The target is a bacterial HicA family toxin from a type II toxin-antitoxin system.

Target sequence: MTSGLPVLSGRKVVRILEKFGWQVVRQSSSHIIMVKEGEAVTLSVPDHYEVAKGTLRSLIRSAGLTVEQFVSAI

Starting nanobody, numbered sequentially like the target: QVQLQESGGGLVQAGGSLRLSCAASGSITDDTLVGWYRQAPGKQREFVAISTDERILYAGSVKGRFTISRDNAKNTVYLQMNSLEPEDTAVYYCNVFENQVKYWGQGTQVTVSA

Modelled complex:
């Protein structure tokens, strides 16, 4: 746990990303879509009870964050 | 696959207005996230306006001056730009996000002179 990503739901991931200025612009049954002012990237967060670690790493990178920055905001 | 073509850019004096259009080759539906982004020289591309079936969101710097709209029957997205300022000078890109894929147009230049 101290060196890796924890298990997080999609909704928890969204709440963490909101702390970094990402905003939800659409929710579907399977994905939550987020954008951020100043960023061209659009994030698509799976709305699952558990987000796969590889997917989470990709979201963190796309959000312009290090794993350390993301984890510190949990 | 969606292909996008912007039009309506040009040179305008500060305080003026322009209307941008974006023609999409594929169907735009209520499920389609549509948007406008811009890129000024030496800067990263940034969002300007985004429209979904749930909400419309504007960048703070354009709020109250710009209006995004769409006509799904015509597969067209619009950006009405009023009270233009020199800081609005940029290449404006239409964007569609569908099925987790982001599609971009070629861009149209907007230049606002003092």
């Amino acid at each position: 746990m101290t060196s890796g990503l924890p298990v997080l739901s999609g909704r928890k991931v969204v709440r963490i990303l909101e702390k970094f200025g990402w905003q939800v612009v659409r929710q579907s049954s399977s994905h939550i879509i987020m954008v951020k002012e100043g960023e061209a990237v659009t994030l698509s967060v799976p709305d699952h009870y558990e987000v796969a670690k590889g997917t989470l790493r990709s979201l963190i990178r796309s959000a312009g964050l290090t794993v350390e920055q993301f984890v510190s905001a949990i | 696959q969606v292909q996008l073509q912007e039009s309506g850019g040009g040179l305008v004096q500060a305080g003026g207005s322009l209307r941008l259009s974006c023609a999409a080759s594929g169907s735009i539906t209520d499920d389609t996230l549509v948007g406008w982004y811009r890129q000024a020289p030496g800067k990263q591309r940034e969002f300007v306006a985004i429209s979904t079936d749930e909400r419309i969101l504007y960048a703070g710097s354009v709020k109250g001056r710009f209006t995004i709209s769409r006509d799904n029957a015509k597969n067209t997205v619009y950006l009405q730009m009023n009270s233009l300022e020199p800081e609005d000078t940029a290449v404006y890109y239409c964007n569609v996000f569908e099925n987790q894929v982001k599609y971009w147009g070629q861009g149209t230049q907007v230049t606002v002179s003092a």

Every structure and binding effect described here is a computed prediction, and none has been measured.

The first candidate swaps the nanobody's threonine 52 to methionine in CDR2 and lysine 102 to methionine in CDR3. Thr52 hydrogen bonds to the backbone of target Val25 and rests against Val25 and Arg26, while Lys102 hydrogen bonds to target Thr42 and the Ala40 backbone. The pair underperforms the starting design in silico, so the start remains the reference, the design to beat. The model cannot place this variant reliably. Methionine may be too long for Thr52's spot and lacks its hydroxyl, but neither swap is tested alone.

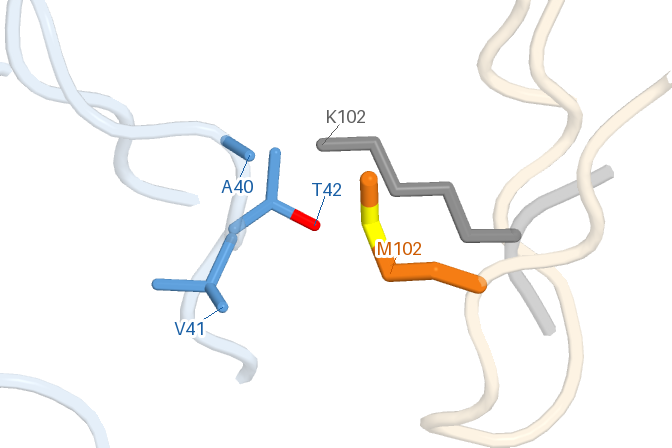
Lysine 102 to methionine beside target Ala40, Val41 and Thr42, with the old side chain gray, the new one orange and target residues blue. These views use one predicted model apiece and draw its polar contacts as dashes; some don't hold up in repeat predictions, and the text doesn't count them.

Next come leucine 33 to threonine in CDR1 and arginine 55 to leucine in CDR2. The binder's Leu33 only grazes target Val25 and Ile33, while Arg55 lies on Val25 and hydrogen bonds to the Val24 backbone. The combination is predicted to weaken binding. Again no dependable pose emerges. Leucine cannot supply arginine's side-chain hydrogen bond, and threonine offers less nonpolar surface, so either could contribute.

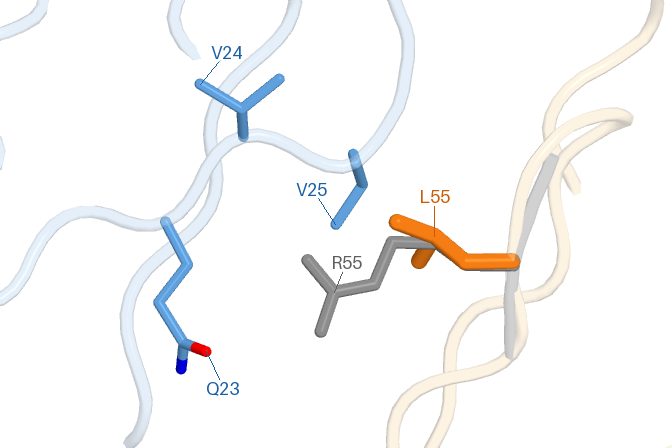
Arginine 55 to leucine, overlaid on the earlier design's pose, with target Gln23, Val24 and Val25.

Swapping alanine 59 to proline changes a CDR2 residue that sits against target Glu37. This candidate outperforms the reference by a wide margin in silico and replaces it. Pro59 keeps the Glu37 contact, and although the binder's Gly60 loses its backbone hydrogen bond to that residue, other contacts appear. Framework Arg45 pairs backbone to backbone with target Ala40, framework Phe47 reaches Val35, and binder Leu33 settles onto target Ile33. Proline restricts the backbone, which may favor a shape that seats the whole face better.

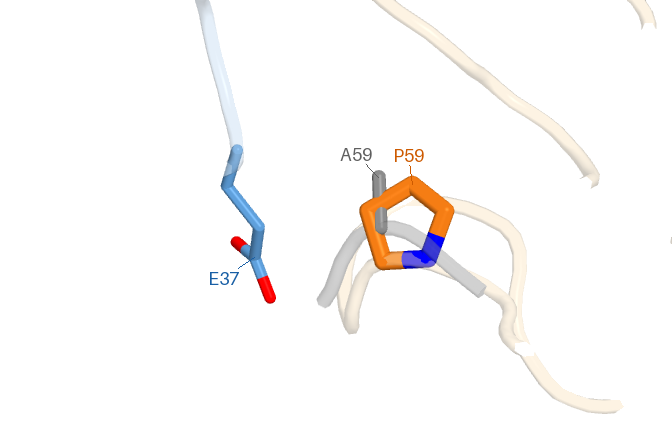
Alanine 59 to proline beside target Glu37.

With Pro59 in place, a candidate combines arginine 55 to serine with leucine 57 to isoleucine. Arg55 bonds to the target's Val24 backbone, and both CDR2 residues lean on Val25, with Leu57 also touching Gln23. The result is inferior by the score. Ile57 keeps the same partners, while Ser55 hydrogen bonds to the Val25 backbone instead and no longer packs there. The shorter serine probably leaves this strand less covered, though isoleucine's branching could also matter.

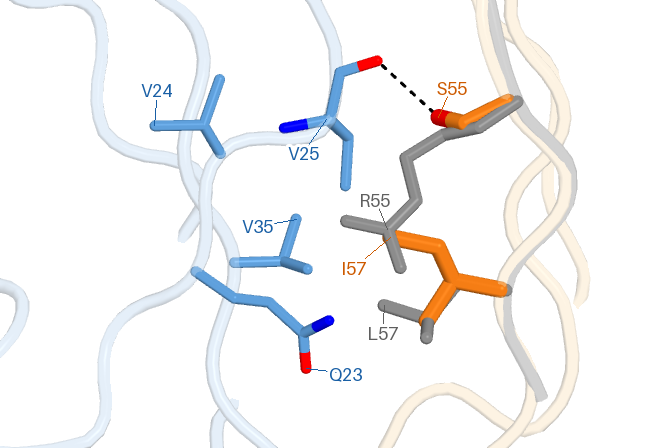
Arginine 55 to serine and leucine 57 to isoleucine, with target Gln23, Val24, Val25 and Val35.

Another CDR2 pair is isoleucine 50 to valine and leucine 57 to alanine. In the reference, Ile50 spans target Val25 and Val35, and Leu57 covers Gln23 and Val25. These swaps are predicted to be deleterious. Val50 no longer reaches Val35, and Ala57 scarcely meets its partners. Binder Asp31 picks up a backbone hydrogen bond to target Arg26, but that apparently does not offset the lost nonpolar packing.

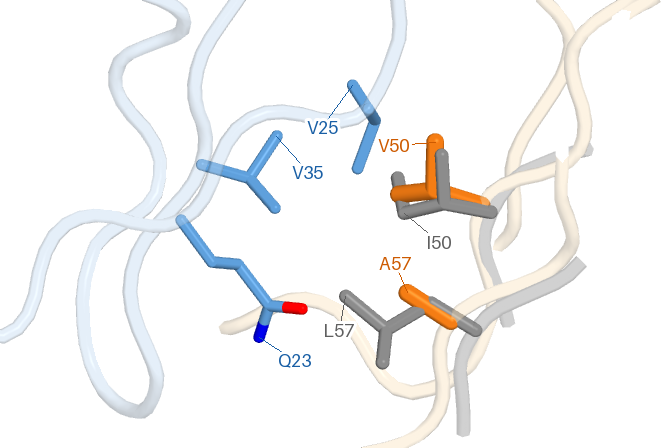
Isoleucine 50 to valine and leucine 57 to alanine, with target Gln23, Val25 and Val35.

In CDR3, the swap of phenylalanine 97 to isoleucine replaces a ring that lies across target Ile33, Thr42 and Ser44. It is predicted to be very harmful. Ile97 retains only the Thr42 contact. Hydrophobicity alone seems insufficient here, and the broad, flat ring is probably what bridges these residues.

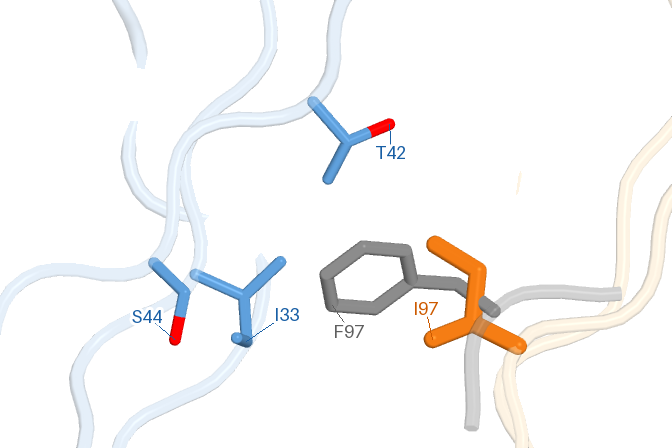
Phenylalanine 97 to isoleucine, with target Ile33, Thr42 and Ser44.

Changing aspartate 53 to glutamate lengthens the CDR2 side chain that forms a salt bridge with target Arg26. The candidate underperforms in silico. Glu53 makes no lasting contact with the target, and binder Arg45 loses its packing against target Ala40. Since the charge is unchanged, the salt bridge likely depends on aspartate's shorter reach.

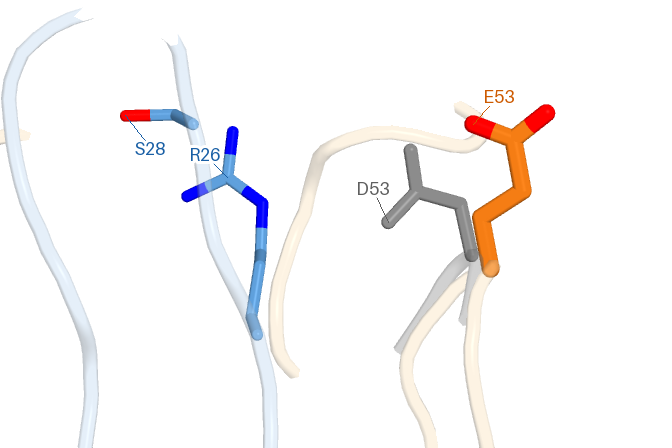
Aspartate 53 to glutamate, with target Arg26 and Ser28.

The following candidate carries only leucine 57 to glutamine, at the CDR2 position resting on target Gln23 and Val25. It is predicted to weaken binding sharply, and the model finds no convincing arrangement for the complex. Glutamine is similar in size to leucine, but its polar amide is probably a poor cover for the nonpolar Val25.

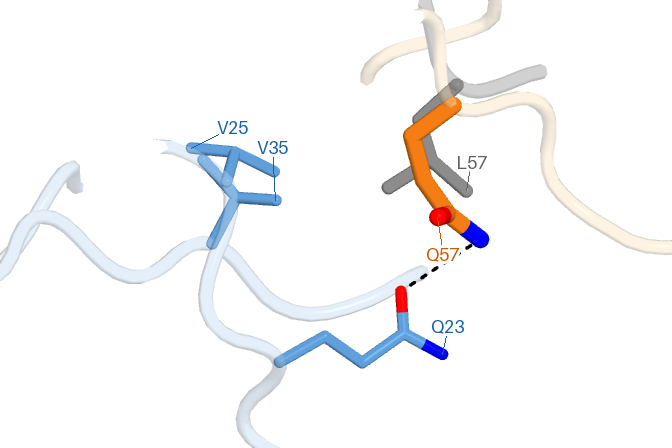
Leucine 57 to glutamine, with target Gln23, Val25 and Val35.

Proline 59 to alanine is then paired with lysine 102 to aspartate. Pro59 contacts target Glu37, and Lys102 hydrogen bonds to Thr42 and the Ala40 backbone. By the score, this candidate is far inferior, and its placement is uncertain. Undoing the proline presumably gives back its earlier gain. Aspartate also brings negative charge toward a loop containing target Glu37 and Glu39, although its own effect cannot be separated.

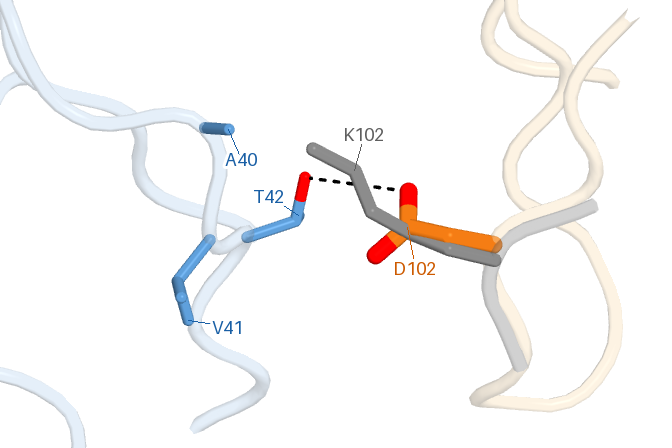
Lysine 102 to aspartate, with target Ala40, Val41 and Thr42.

Phenylalanine 97 to histidine puts a different ring at the position covering target Ile33, Thr42 and Ser44. The swap is predicted to be strongly deleterious, and no trustworthy pose results. Histidine is flat but smaller and more polar. Taken with the isoleucine candidate, this suggests that the site needs both breadth and nonpolar character.

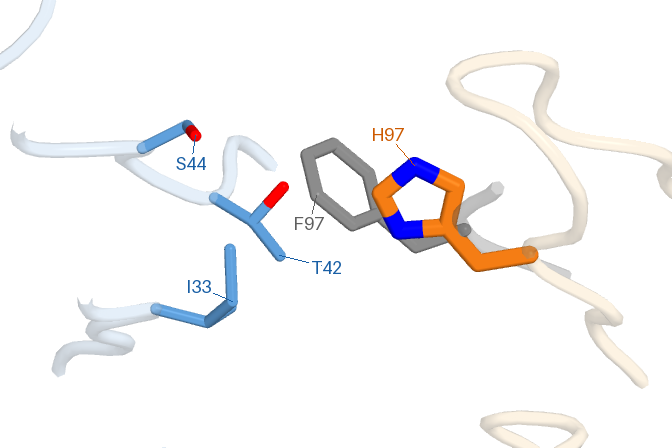
Phenylalanine 97 to histidine, with target Ile33, Thr42 and Ser44.

Two CDR1 swaps follow, aspartate 31 to glutamate and leucine 33 to isoleucine. Asp31 forms a salt bridge with target Arg26, and the binder's Leu33 touches the target's Ile33. Together the swaps are predicted to strengthen binding, and both enter the reference. Glu31 only brushes Arg26, while the new isoleucine contacts both Arg26 and Ile33 of the target. The added packing may outweigh the lost salt bridge, particularly as binder Asp53 still pairs with Arg26.

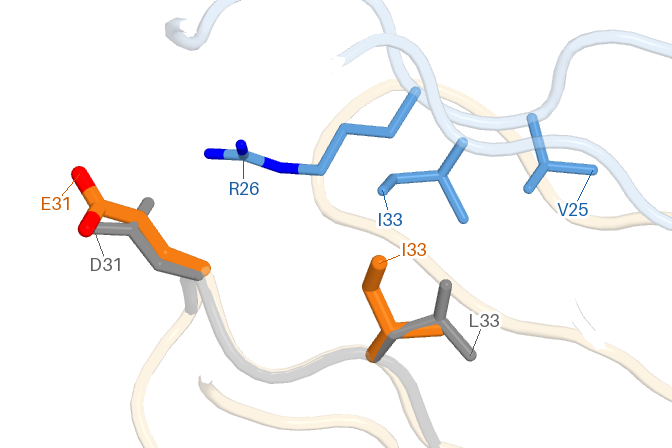
Aspartate 31 to glutamate and leucine 33 to isoleucine, with target Val25, Arg26 and Ile33.

From this reference, a candidate swaps arginine 55 to isoleucine and, in CDR3, glutamine 100 to leucine. Arg55 engages target Val25 and the Val24 backbone, while Gln100 lies against His31 and Ser44. The pair is predicted to be harmful. Ile55 stays on Val25 without the hydrogen bond, and Leu100 keeps only His31. Binder Ile50 and Leu57 also come away from Val25, hinting that Arg55 helps hold CDR2 against this strand.

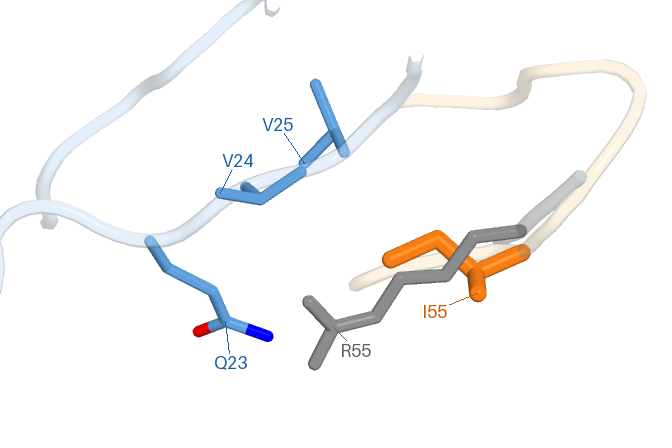
Arginine 55 to isoleucine, with target Gln23, Val24 and Val25.

Glutamate 54 to isoleucine and arginine 55 to leucine alter neighbors in CDR2. Glu54 rests on target Arg26 and hydrogen bonds to Ser28 and to the Gln27 and Ser28 backbone, while Arg55 bonds to the Val24 backbone. This candidate underperforms badly in silico. Both new residues touch Val25, and Ile54 also meets Arg26, but those hydrogen bonds vanish and binder Ile50 and Leu57 again leave Val25. New bonds from binder Glu31 to the target's Arg26 and from binder Gln100 to its His31 do not rescue the design. The exposed backbone along this edge probably needs polar partners.

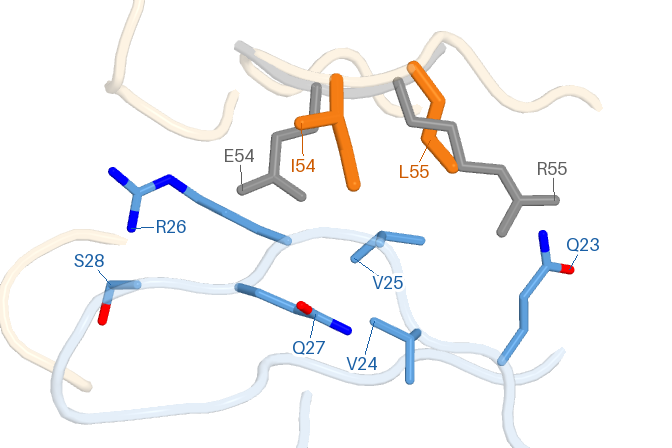
Glutamate 54 to isoleucine and arginine 55 to leucine, with target Gln23 through Ser28.

The next pairing is glutamate 31 to lysine and lysine 102 to serine. Glu31 is only marginally in contact with target Arg26, whereas Lys102 packs against Thr42 and hydrogen bonds to it and to the Ala40 backbone. The candidate is superior by the score and becomes the reference. Lys31 makes a backbone hydrogen bond to Arg26, while Ser102 hardly reaches Thr42. The contacts do not readily explain the gain, and neither swap can be credited alone. Still, neither an acid at 31 nor the Lys102 hydrogen bonds appear essential.

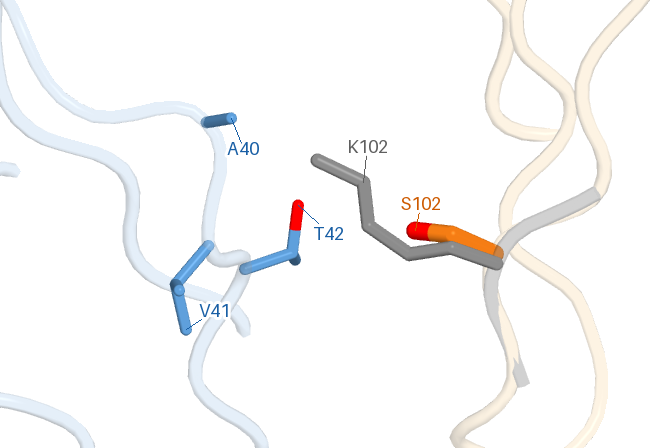
Lysine 102 to serine, with target Ala40, Val41 and Thr42.

With Lys31 and Ser102 retained, a candidate tries isoleucine 33 to leucine and aspartate 53 to asparagine. The binder's Ile33 touches target Arg26 and Ile33, and Asp53 holds the salt bridge to Arg26. The swaps are predicted to weaken binding. Leu33 keeps only target Ile33, and the uncharged Asn53 barely reaches Arg26. Both loosen the hold on that arginine, a plausible cause of the decline.

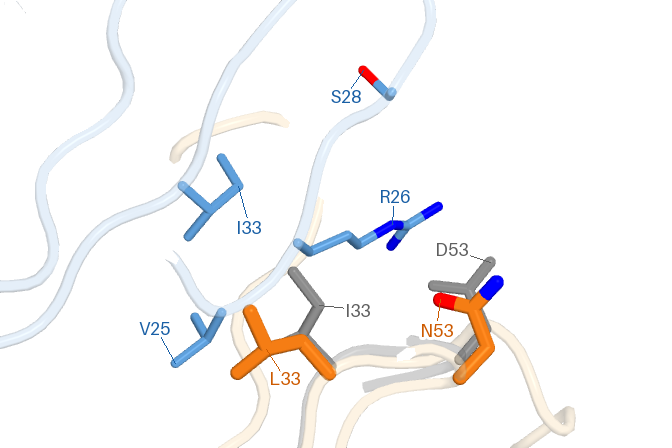
Isoleucine 33 to leucine and aspartate 53 to asparagine, with target Val25, Arg26, Ser28 and Ile33.

Isoleucine 50 to methionine is combined with phenylalanine 97 to serine. Ile50 sits on target Val25 and Val35, and Phe97 on Ile33, Thr42 and Ser44. The outcome is predicted to be highly deleterious, with no well-defined complex. Given the earlier swaps at 97, losing the ring could be enough to explain this, so little can be concluded about Met50.

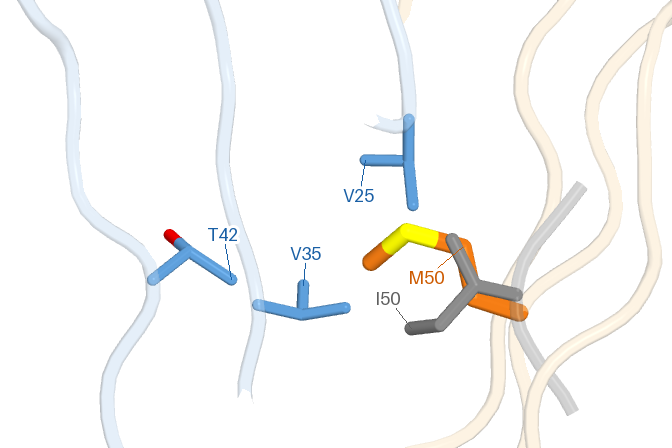
Isoleucine 50 to methionine, with target Val25, Val35 and Thr42.

A further candidate swaps isoleucine 50 to leucine and leucine 57 to phenylalanine. The original residues share target Val25, with Ile50 also touching Val35 and Leu57 touching Gln23. It scores far below the reference. Phe57 keeps its partners, but Leu50 loses Val25, and binder Arg55 loses both Val25 and its bond to the Val24 backbone. Binder Lys31 gains packing on target Arg26, to little avail. The larger ring may crowd Arg55 aside, and leucine's different branching may fit less well.

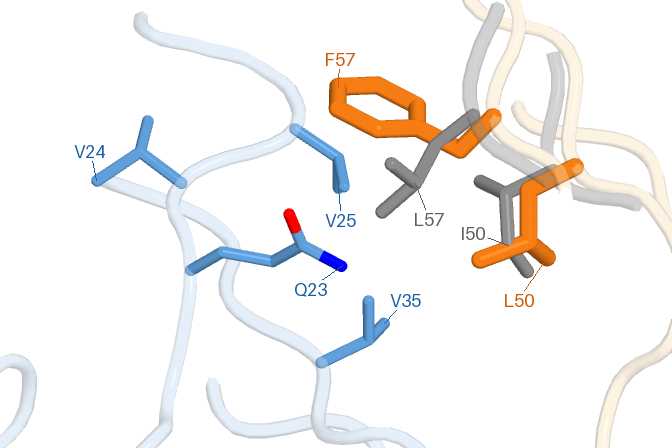
Isoleucine 50 to leucine and leucine 57 to phenylalanine, with target Gln23, Val24, Val25 and Val35.

The best design overall differs from the start by aspartate 31 to lysine, leucine 33 to isoleucine, alanine 59 to proline and lysine 102 to serine. It far outperforms the starting nanobody in silico, and its interface is predicted with confidence.

Final sequence: QVQLQESGGGLVQAGGSLRLSCAASGSITDKTIVGWYRQAPGKQREFVAISTDERILYPGSVKGRFTISRDNAKNTVYLQMNSLEPEDTAVYYCNVFENQVSYWGQGTQVTVSA

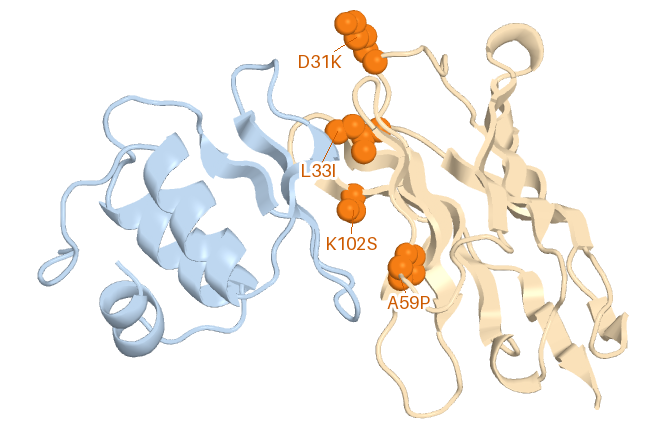
The final complex, with the target pale blue, the binder pale orange and the side chains that differ from the start as orange spheres.

The predictions favor a binder that covers the target's nonpolar strand surface with closely fitted side chains. Binder Phe97 should span target Ile33, Thr42 and Ser44, where neither isoleucine nor histidine substitutes well. Ile50 and Leu57 suit the patch around target Val25 and Val35, and Ile33 in CDR1 extends the packing to target Arg26. Near the target's Lys36 to Ala40 loop, the predictions favor proline at 59, the largest gain, alongside the framework contacts of Tyr37, Arg45, Glu46 and Phe47.

Along the target's Val24 to Ser28 edge, they favor polar partners of the right length: Asp53 for the Arg26 salt bridge, and Thr52, Glu54 and Arg55 for backbone hydrogen bonds, although those three were only changed in pairs. Binder positions 31 and 102 appear more adaptable, with lysine and serine the best combination tried. The changes to avoid, by these predictions, are removing the phenyl ring at 97, making 57 polar, resizing or reshaping the pair at 50 and 57, lengthening or neutralizing Asp53, and trading the hydrogen bonds of CDR2 for hydrophobic bulk.